Researcher: The target is a Nocardia sigma factor, possibly just one domain: MDGGTSALHRAVDAAARGDGDALGALLEQVRPFVTRYCRARLGTGPADAVATGICADLLTALPRFRESGGSFLAFAYRIASRTVADVLRRRGASSPEPLGELPESQREVLVLRLVLGLSADETARALHTTIGVVRVTQHRALDTLRTTLAA

The starting binder is a 64-residue minibinder: DEVEEEEEELYLKPDKKLKAFTKEVFGKSGGSFYDAIKENVKFLIKLEDELFEEIKKVRAKNKK

In silico complex, binder last:
């Protein structure tokens, strides 16, 4: 049973020291997070392969994360979002529905809140903005989607 | 000061409810990923509507 944030941080610390069991446990916790992000932004077809690459990048970057002292999920989001943006740009593609119609800032707020399960505060930290901006951006995004999804 | 704090506390409840619902919706087997996203959007819309009604009540109570 996952013990929450403390267990995640302990797993990150052990994995960064090369503990193979901790590495496996960390991947089990983070892979659903990264996979859902990739599916939301890329569609289900390419998502699993891209997510695997992001997870590998995360493991390589663990020493850098330890130096930062921030939220591991925010760190994972930054790597995932950069990778996905590069993939979309190279392919000339856009994100799928229902979130794909939104402007980028609105889409990312809802992906973090609805797909990745972050609080408004965690979302603000991941996006380098304020809780107030997150709340306003969320409201605007939901207003756009209200007519599309309420039918 | 105390009004702002009271309103800020109203925002915490939707965060907790959304986090729990998100884990449930994406933890289900057999459902479409995109249907799960649609369910969560509708749930958050409902939470936001309820939150704004609660904020109206707090502001009306504190009106001079």
């Amino acid at each position: 049973m996952d013990g929450g944030t403390s267990a995640l941080h302990r797993a990150v610390d052990a994995a960064a020291r090369g503990d193979g069991d901790a590495l496996g446990a960390l991947l089990e916790q983070v892979r659903p997070f990264v996979t859902r992000y990739c599916r939301a932004r890329l569609g289900t077809g390419p998502a699993d392969a891209v997510a695997t690459g992001i997870c590998a990048d995360l493991l390589t970057a663990l020493p850098r994360f330890r130096e930062s002292g921030g939220s591991f999920l925010a760190f994972a989001y930054r790597i995932a979002s950069r990778t996905v943006a590069d993939v979309l740009r190279r392919r000339g593609a856009s994100s799928p529905e229902p979130l794909g119609e939104l402007p980028e800032s609105q889409r990312e707020v809802l992906v973090l809140r609805l797909v990745l399960g972050l609080s408004a505060d965690e979302t603000a930290r991941a996006l380098h903005t304020t809780i107030g901006v997150v709340r306003v951006t969320q409201h605007r995004a939901l207003d756009t989607l209200r007519t599309t999804l309420a039918a | 000061d105390e009004v702002e704090e009271e309103e800020e506390e109203l925002y915490l409840k939707p965060d907790k409810k959304l986090k729990a619902f998100t884990k449930e919706v994406f933890g289900k087997s057999g459902g479409s990923f995109y249907d799960a996203i649609k369910e969560n959007v509708k749930f958050l819309i409902k939470l936001e509507d309820e939150l704004f009604e609660e904020i109206k009540k707090v502001r009306a109570k504190n009106k001079k």

Where does it sit?

Modeller: Its two helices cover a hydrophobic stretch of the target, including Leu114, Val115 and Leu142, bordered by arginines and the loop around Pro96. Every structure and outcome here comes from prediction, not from experiment.

Researcher: Binder Tyr11 rests on target Arg135, and binder Ile45 on target Leu142 and Arg146. Tighter or looser binding after Tyr11 to Leu and Ile45 to Met?

Modeller: Looser, by prediction. Both keep their partners and Met45 adds target Leu145, but binder Glu8 loses its salt bridge to Arg135, and binder Lys42 leaves target Leu149. The tyrosine ring may help position Arg135. The starting design stays.

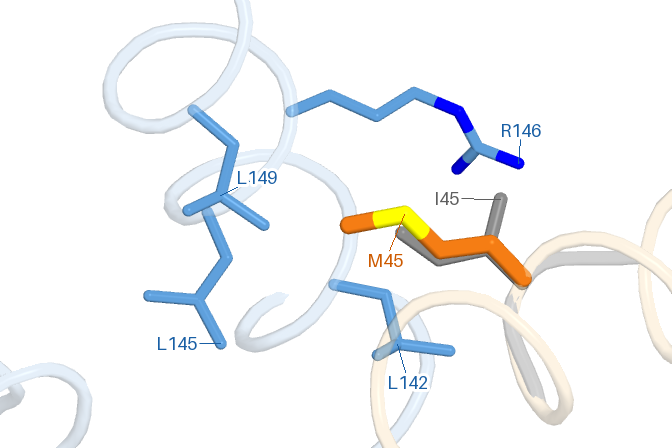
Ile45 to Met, with the old side chain gray, the new one orange, and target Leu142, Leu145, Arg146 and Leu149 blue. The close-ups each come from a single predicted structure, whose polar contacts are dashed; the text counts only contacts that most of the models share.

Researcher: Binder Asp15 pairs with target Arg113 and touches Ser119, while binder Leu18 lies against target Arg113 and Leu114. After Asp15 to Ser and Leu18 to Asn, is binding more or less avid?

Modeller: Far less avid, the prediction suggests, with no reliable placement of the binder. Removing a charge pair and a hydrophobic contact together probably loosens the first helix.

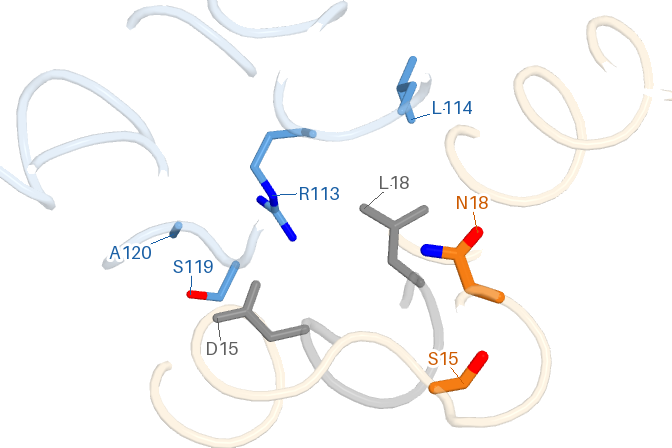
Asp15 to Ser and Leu18 to Asn, overlaid on the earlier pose, near target Arg113, Leu114 and Ser119.

Researcher: Binder Asn40 hydrogen-bonds to target Leu114's backbone, and binder Val41 touches target Leu114, Leu145 and Leu149. Should I expect Asn40 to Pro and Val41 to Ala to leave binding intact?

Modeller: Expect a change for the worse. Pro40 touches Leu114 without the hydrogen bond, Ala41 only grazes the leucines, and the binder shifts. Proline, which strains helices, is a plausible culprit.

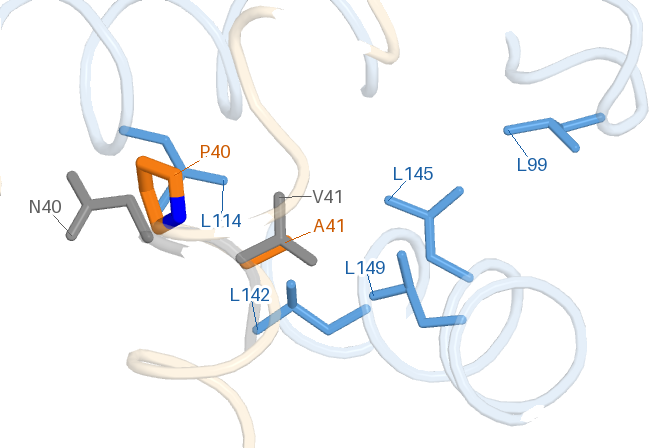
Asn40 to Pro and Val41 to Ala beside target Leu114, Leu142, Leu145 and Leu149.

Researcher: Tighter or looser after Glu8 to Asn and Ile45 to Pro, which replace partners of target Arg135, Leu142 and Arg146?

Modeller: Predicted to be much looser, with no dependable pose. Asparagine cannot form the salt bridge, and proline probably distorts the second helix.

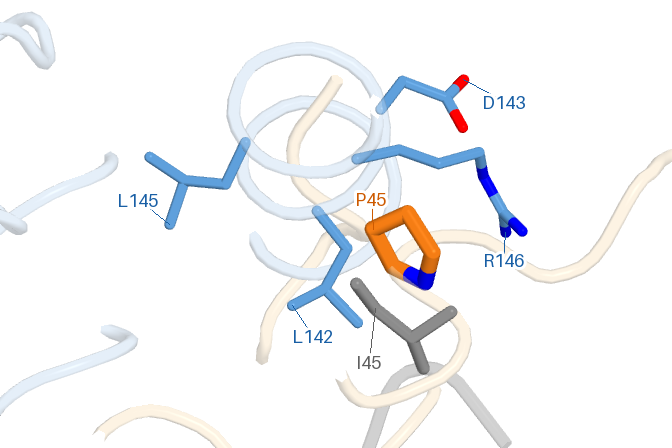
Ile45 to Pro, overlaid on the earlier pose, near target Leu142 and Arg146.

Researcher: Binder Lys38 grazes target Pro98 and Leu149, and binder Glu48 hydrogen-bonds to target Gln138 and His139. More or less avid with Lys38 to Ala and Glu48 to Gln?

Modeller: Less avid, as modelled. Ala38 skims only Pro98, Gln48 bonds only to His139, and binder Tyr34 loses target Thr44. A carboxylate may serve the two polar partners better than an amide.

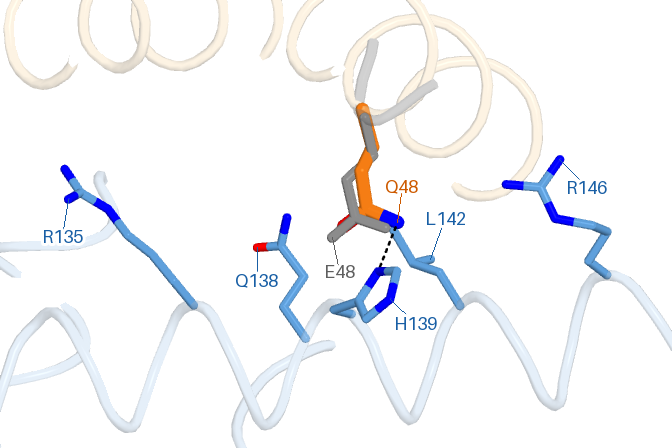
Glu48 to Gln beside target Gln138, His139 and Leu142.

Researcher: Do Tyr11 to Leu and Asn40 to Ile, facing target Arg135 and Leu114 respectively, preserve binding or change it?

Modeller: They change predicted binding, much for the worse. Leu11 gains a backbone hydrogen bond with Arg135, but binder Glu8's salt bridge disappears again. Ile40 touches Leu114 yet cannot bond to its backbone, which probably adds to the cost.

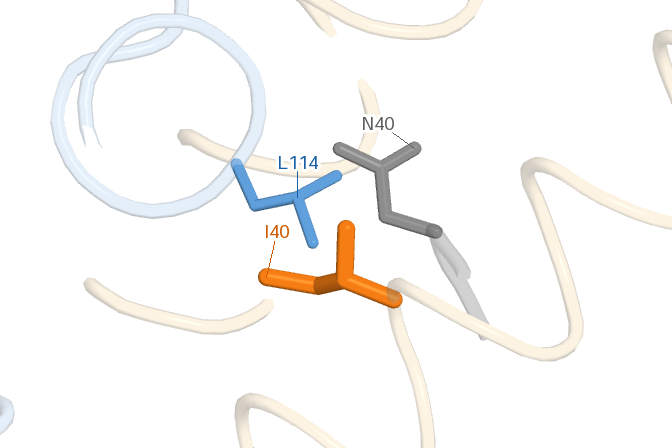
Asn40 to Ile beside target Leu114.

Researcher: Binder Phe33 nestles among target Arg36, Arg39, Ala40 and Val115. Tighter or looser with Phe33 to Ala, plus Glu48 to Gln at target Gln138 and His139?

Modeller: Far looser, in the model. Ala33 makes no lasting contact, and Gln48 bonds only to Gln138. The earlier Gln48 variant suffered less, so losing the ring probably matters considerably.

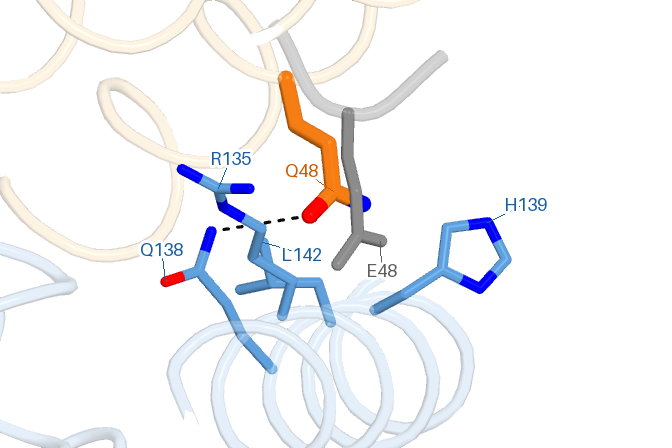
Glu48 to Gln near target Arg135, Gln138, His139 and Leu142.

Researcher: Binder Tyr34 touches target Pro96 and hydrogen-bonds to target Thr44's backbone. Is binding more or less avid after Tyr34 to Phe, with Glu48 to Ser opposite target Gln138 and His139?

Modeller: Much less avid by prediction, and the binder's position becomes uncertain. Phenylalanine lacks the hydroxyl and serine is probably too short for glutamate's partners, but this variant cannot separate the two.

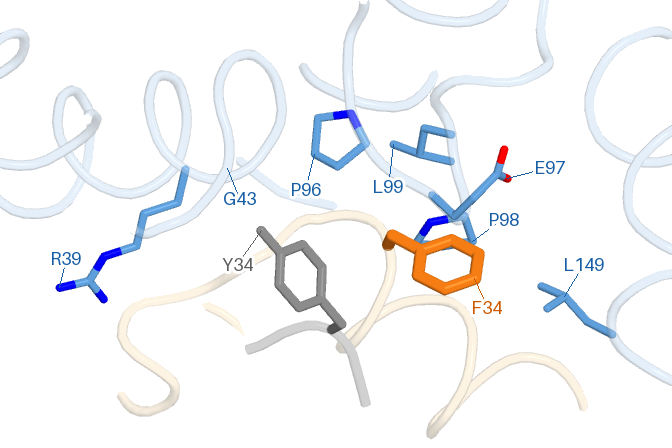
Tyr34 to Phe, overlaid on the earlier pose, near target Arg39, Pro96 and Pro98.

Researcher: Binder Leu44 contacts target Leu114, Gln138 and Leu142, and binder Phe52 lies on target His139. Does binding stay intact with Leu44 to Phe and Phe52 to Met?

Modeller: It is predicted to weaken. Phe44 additionally reaches target Leu110 and Arg113, but Met52 finds no stable partner and binder Glu48 loses its bond to Gln138. The larger ring may crowd that spot, or His139 may need its aromatic neighbour.

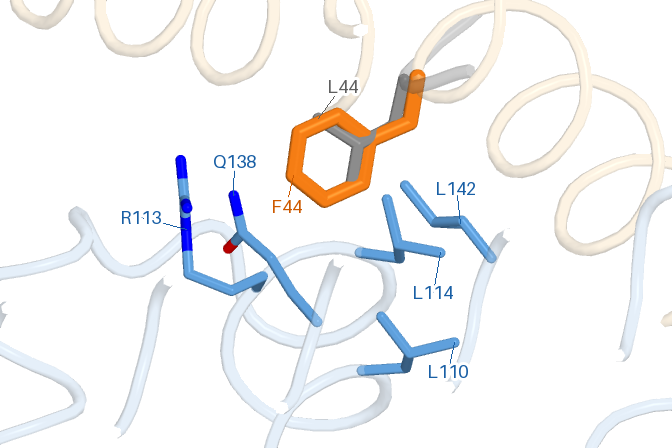
Leu44 to Phe among target Leu110, Arg113, Leu114, Gln138 and Leu142.

Researcher: Binder Phe26 touches target Arg36 and Val115. Tighter or looser after Phe26 to Leu, with Glu8 to Lys at the salt bridge to target Arg135?

Modeller: Looser, as computed. Leu26 keeps only Val115, and Lys8 has no persistent contact, probably because arginine repels it.

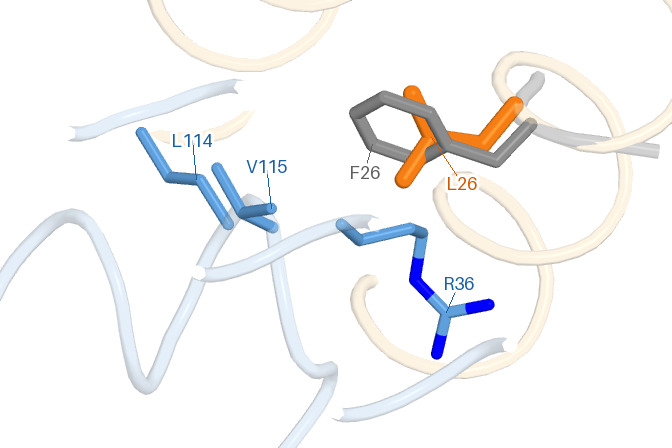
Phe26 to Leu near target Arg36, Leu114 and Val115.

Researcher: Binder Tyr34 still meets target Thr44 and Pro96, and binder Val41 the target's leucines. More or less avid with Tyr34 to Phe and Val41 to Ala?

Modeller: More avid, the model suggests, making this the best design so far. Phe34 keeps only Pro96 and Ala41 hardly reaches the leucines, so the contacts don't explain the gain. It does point to Ser48 and Pro40 as the likelier problems in the earlier pairings.

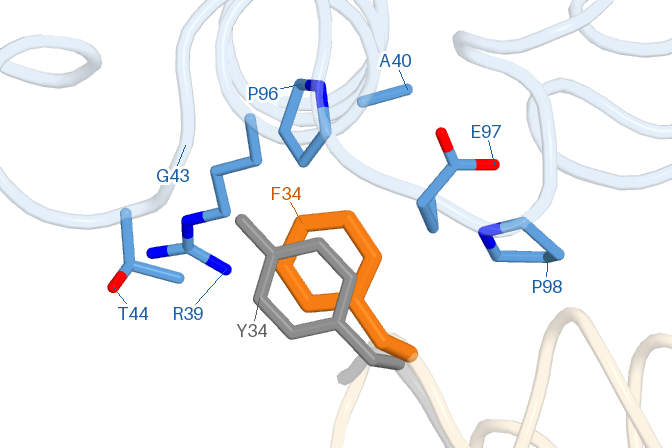
Tyr34 to Phe near target Thr44, Pro96 and Pro98.

Researcher: In that design, binder Lys19 brushes target Asp2, Gly117 and Glu122, and binder Asn40 still bonds to target Leu114. Should Lys19 to His and Asn40 to Glu leave binding intact?

Modeller: No, expect it to worsen greatly. His19 has no regular contact, Glu40 touches Leu114 without the hydrogen bond, and binder Phe26 loses target Val115. Every replacement for Asn40 has lost that bond and appeared in a poorer variant, suggesting the amide matters.

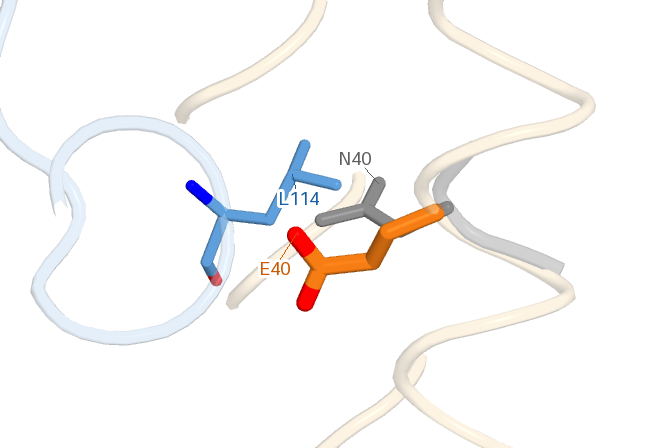
Asn40 to Glu beside target Leu114.

Researcher: Binder Pro14 has no steady target contact, while binder Ile45 rests on target Leu142 and Arg146. Tighter or looser after Pro14 to Leu and Ile45 to Met?

Modeller: Tighter, by prediction, and both substitutions carry forward. Leu14 grazes target Arg113, while Met45 adds target Leu145 and a backbone hydrogen bond with Arg146. Removing proline may steady the first helix, and methionine's reach may help. Met45 also appeared in a poorer variant, so neither earns sole credit.

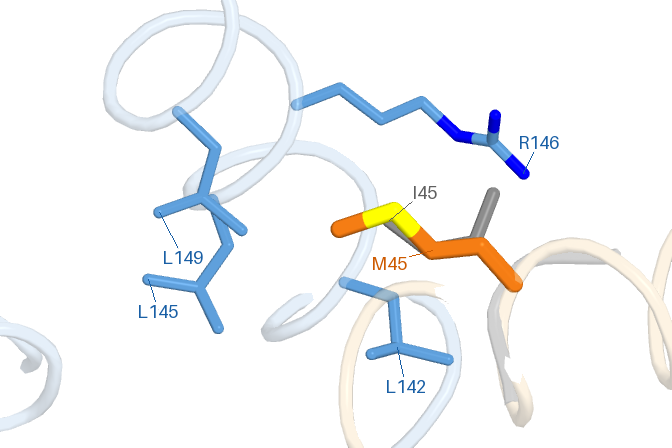
Ile45 to Met among target Leu142, Leu145, Arg146 and Leu149.

Researcher: Binder Leu10 and Asn62 make no lasting target contact. More or less avid after Leu10 to Ile and Asn62 to Tyr?

Modeller: Apparently neither; predicted binding looks unchanged, probably because the new residues don't engage the target either. Neither is kept.

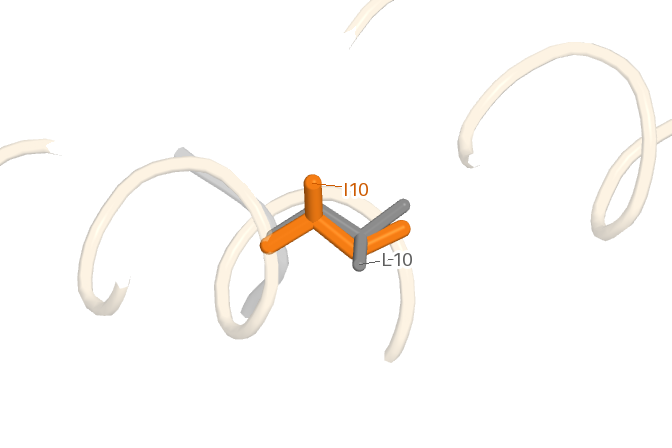
Leu10 to Ile, with no target residue near enough to draw.

Researcher: Binder Asp15 pairs with target Arg113, and binder Phe34 rests on target Pro96. Do Asp15 to Phe and Phe34 to Val preserve binding?

Modeller: They are predicted to weaken it severely, leaving no trustworthy pose. As with Ser15, the charge facing Arg113 is gone, and valine may be too short to reach the loop.

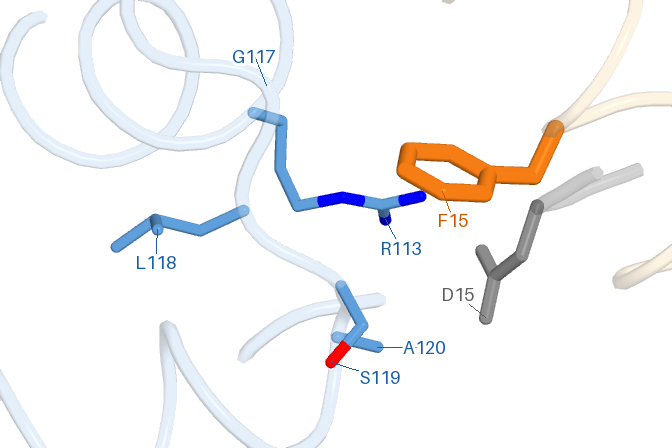
Asp15 to Phe, overlaid on the earlier pose, near target Arg113 and Ser119.

Researcher: Binder Tyr11 lies on target Arg135, and binder Met45 on target Leu142, Leu145 and Arg146. Tighter or looser after Tyr11 to Glu and Met45 to Glu?

Modeller: Much looser, as modelled, with no settled placement. Despite the nearby arginines, these positions seem to need nonpolar surface, and Glu45 would put a charge against leucines.

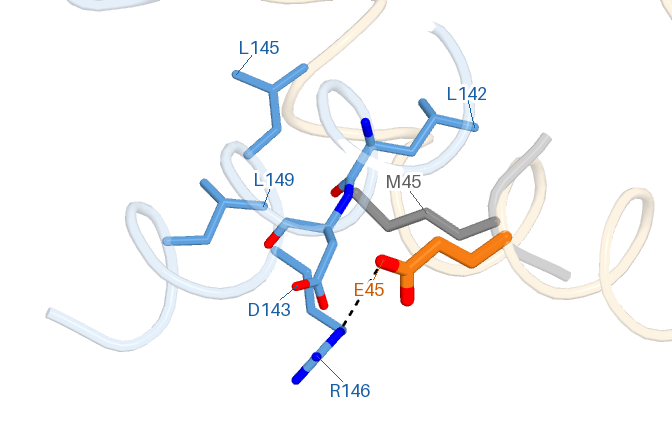
Met45 to Glu, overlaid on the earlier pose, near target Leu142, Leu145 and Arg146.

Researcher: Binder Thr22 skims target Arg113, Leu114 and Gly117, and binder Gly27 has no steady contact. More or less avid with Thr22 to Val and Gly27 to Ala?

Modeller: Neither, the prediction suggests. Val22 settles against Leu114 and Ala27 stays out of contact, so the added packing seems too minor to matter. Neither is kept.

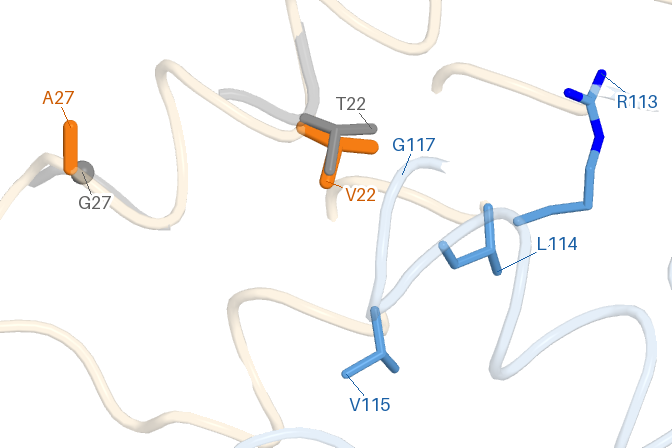
Thr22 to Val and Gly27 to Ala near target Arg113, Leu114, Val115 and Gly117.

Researcher: Which design is best overall?

Modeller: The one carrying Pro14 to Leu, Tyr34 to Phe, Val41 to Ala and Ile45 to Met. It is predicted to bind far better than the start, with a confidently modelled interface: DEVEEEEEELYLKLDKKLKAFTKEVFGKSGGSFFDAIKENAKFLMKLEDELFEEIKKVRAKNKK

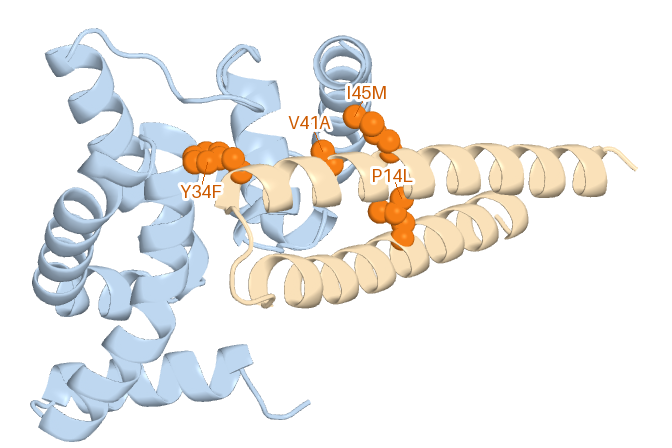
The final complex, target pale blue and binder pale orange, with side chains that differ from the start as orange spheres.

Researcher: What does this target want from a binder?

Modeller: Substitutions came in pairs, so individual roles are inferred. The predictions favor a hydrophobic centre: binder Phe33 against target Arg36, Arg39, Ala40 and Val115, and binder Leu18, Leu44 and Met45 along target Arg113, Leu114 and Leu142. Aromatic rings suit binder positions 11, 26, 34 and 52, while alanine suffices at 41.

They also favor specific polar partners: binder Glu8 for target Arg135, Asp15 for target Arg113, Asn40 for target Leu114's backbone, and Glu48 for target Gln138 and His139. Binder Ile37's packing and Asp49's salt bridge to target Arg146 persist but are untested.

The predictions argue against proline in the binder's contact helices, removing or reversing those acidic charges, shrinking Phe33, and putting charge where the target offers leucines.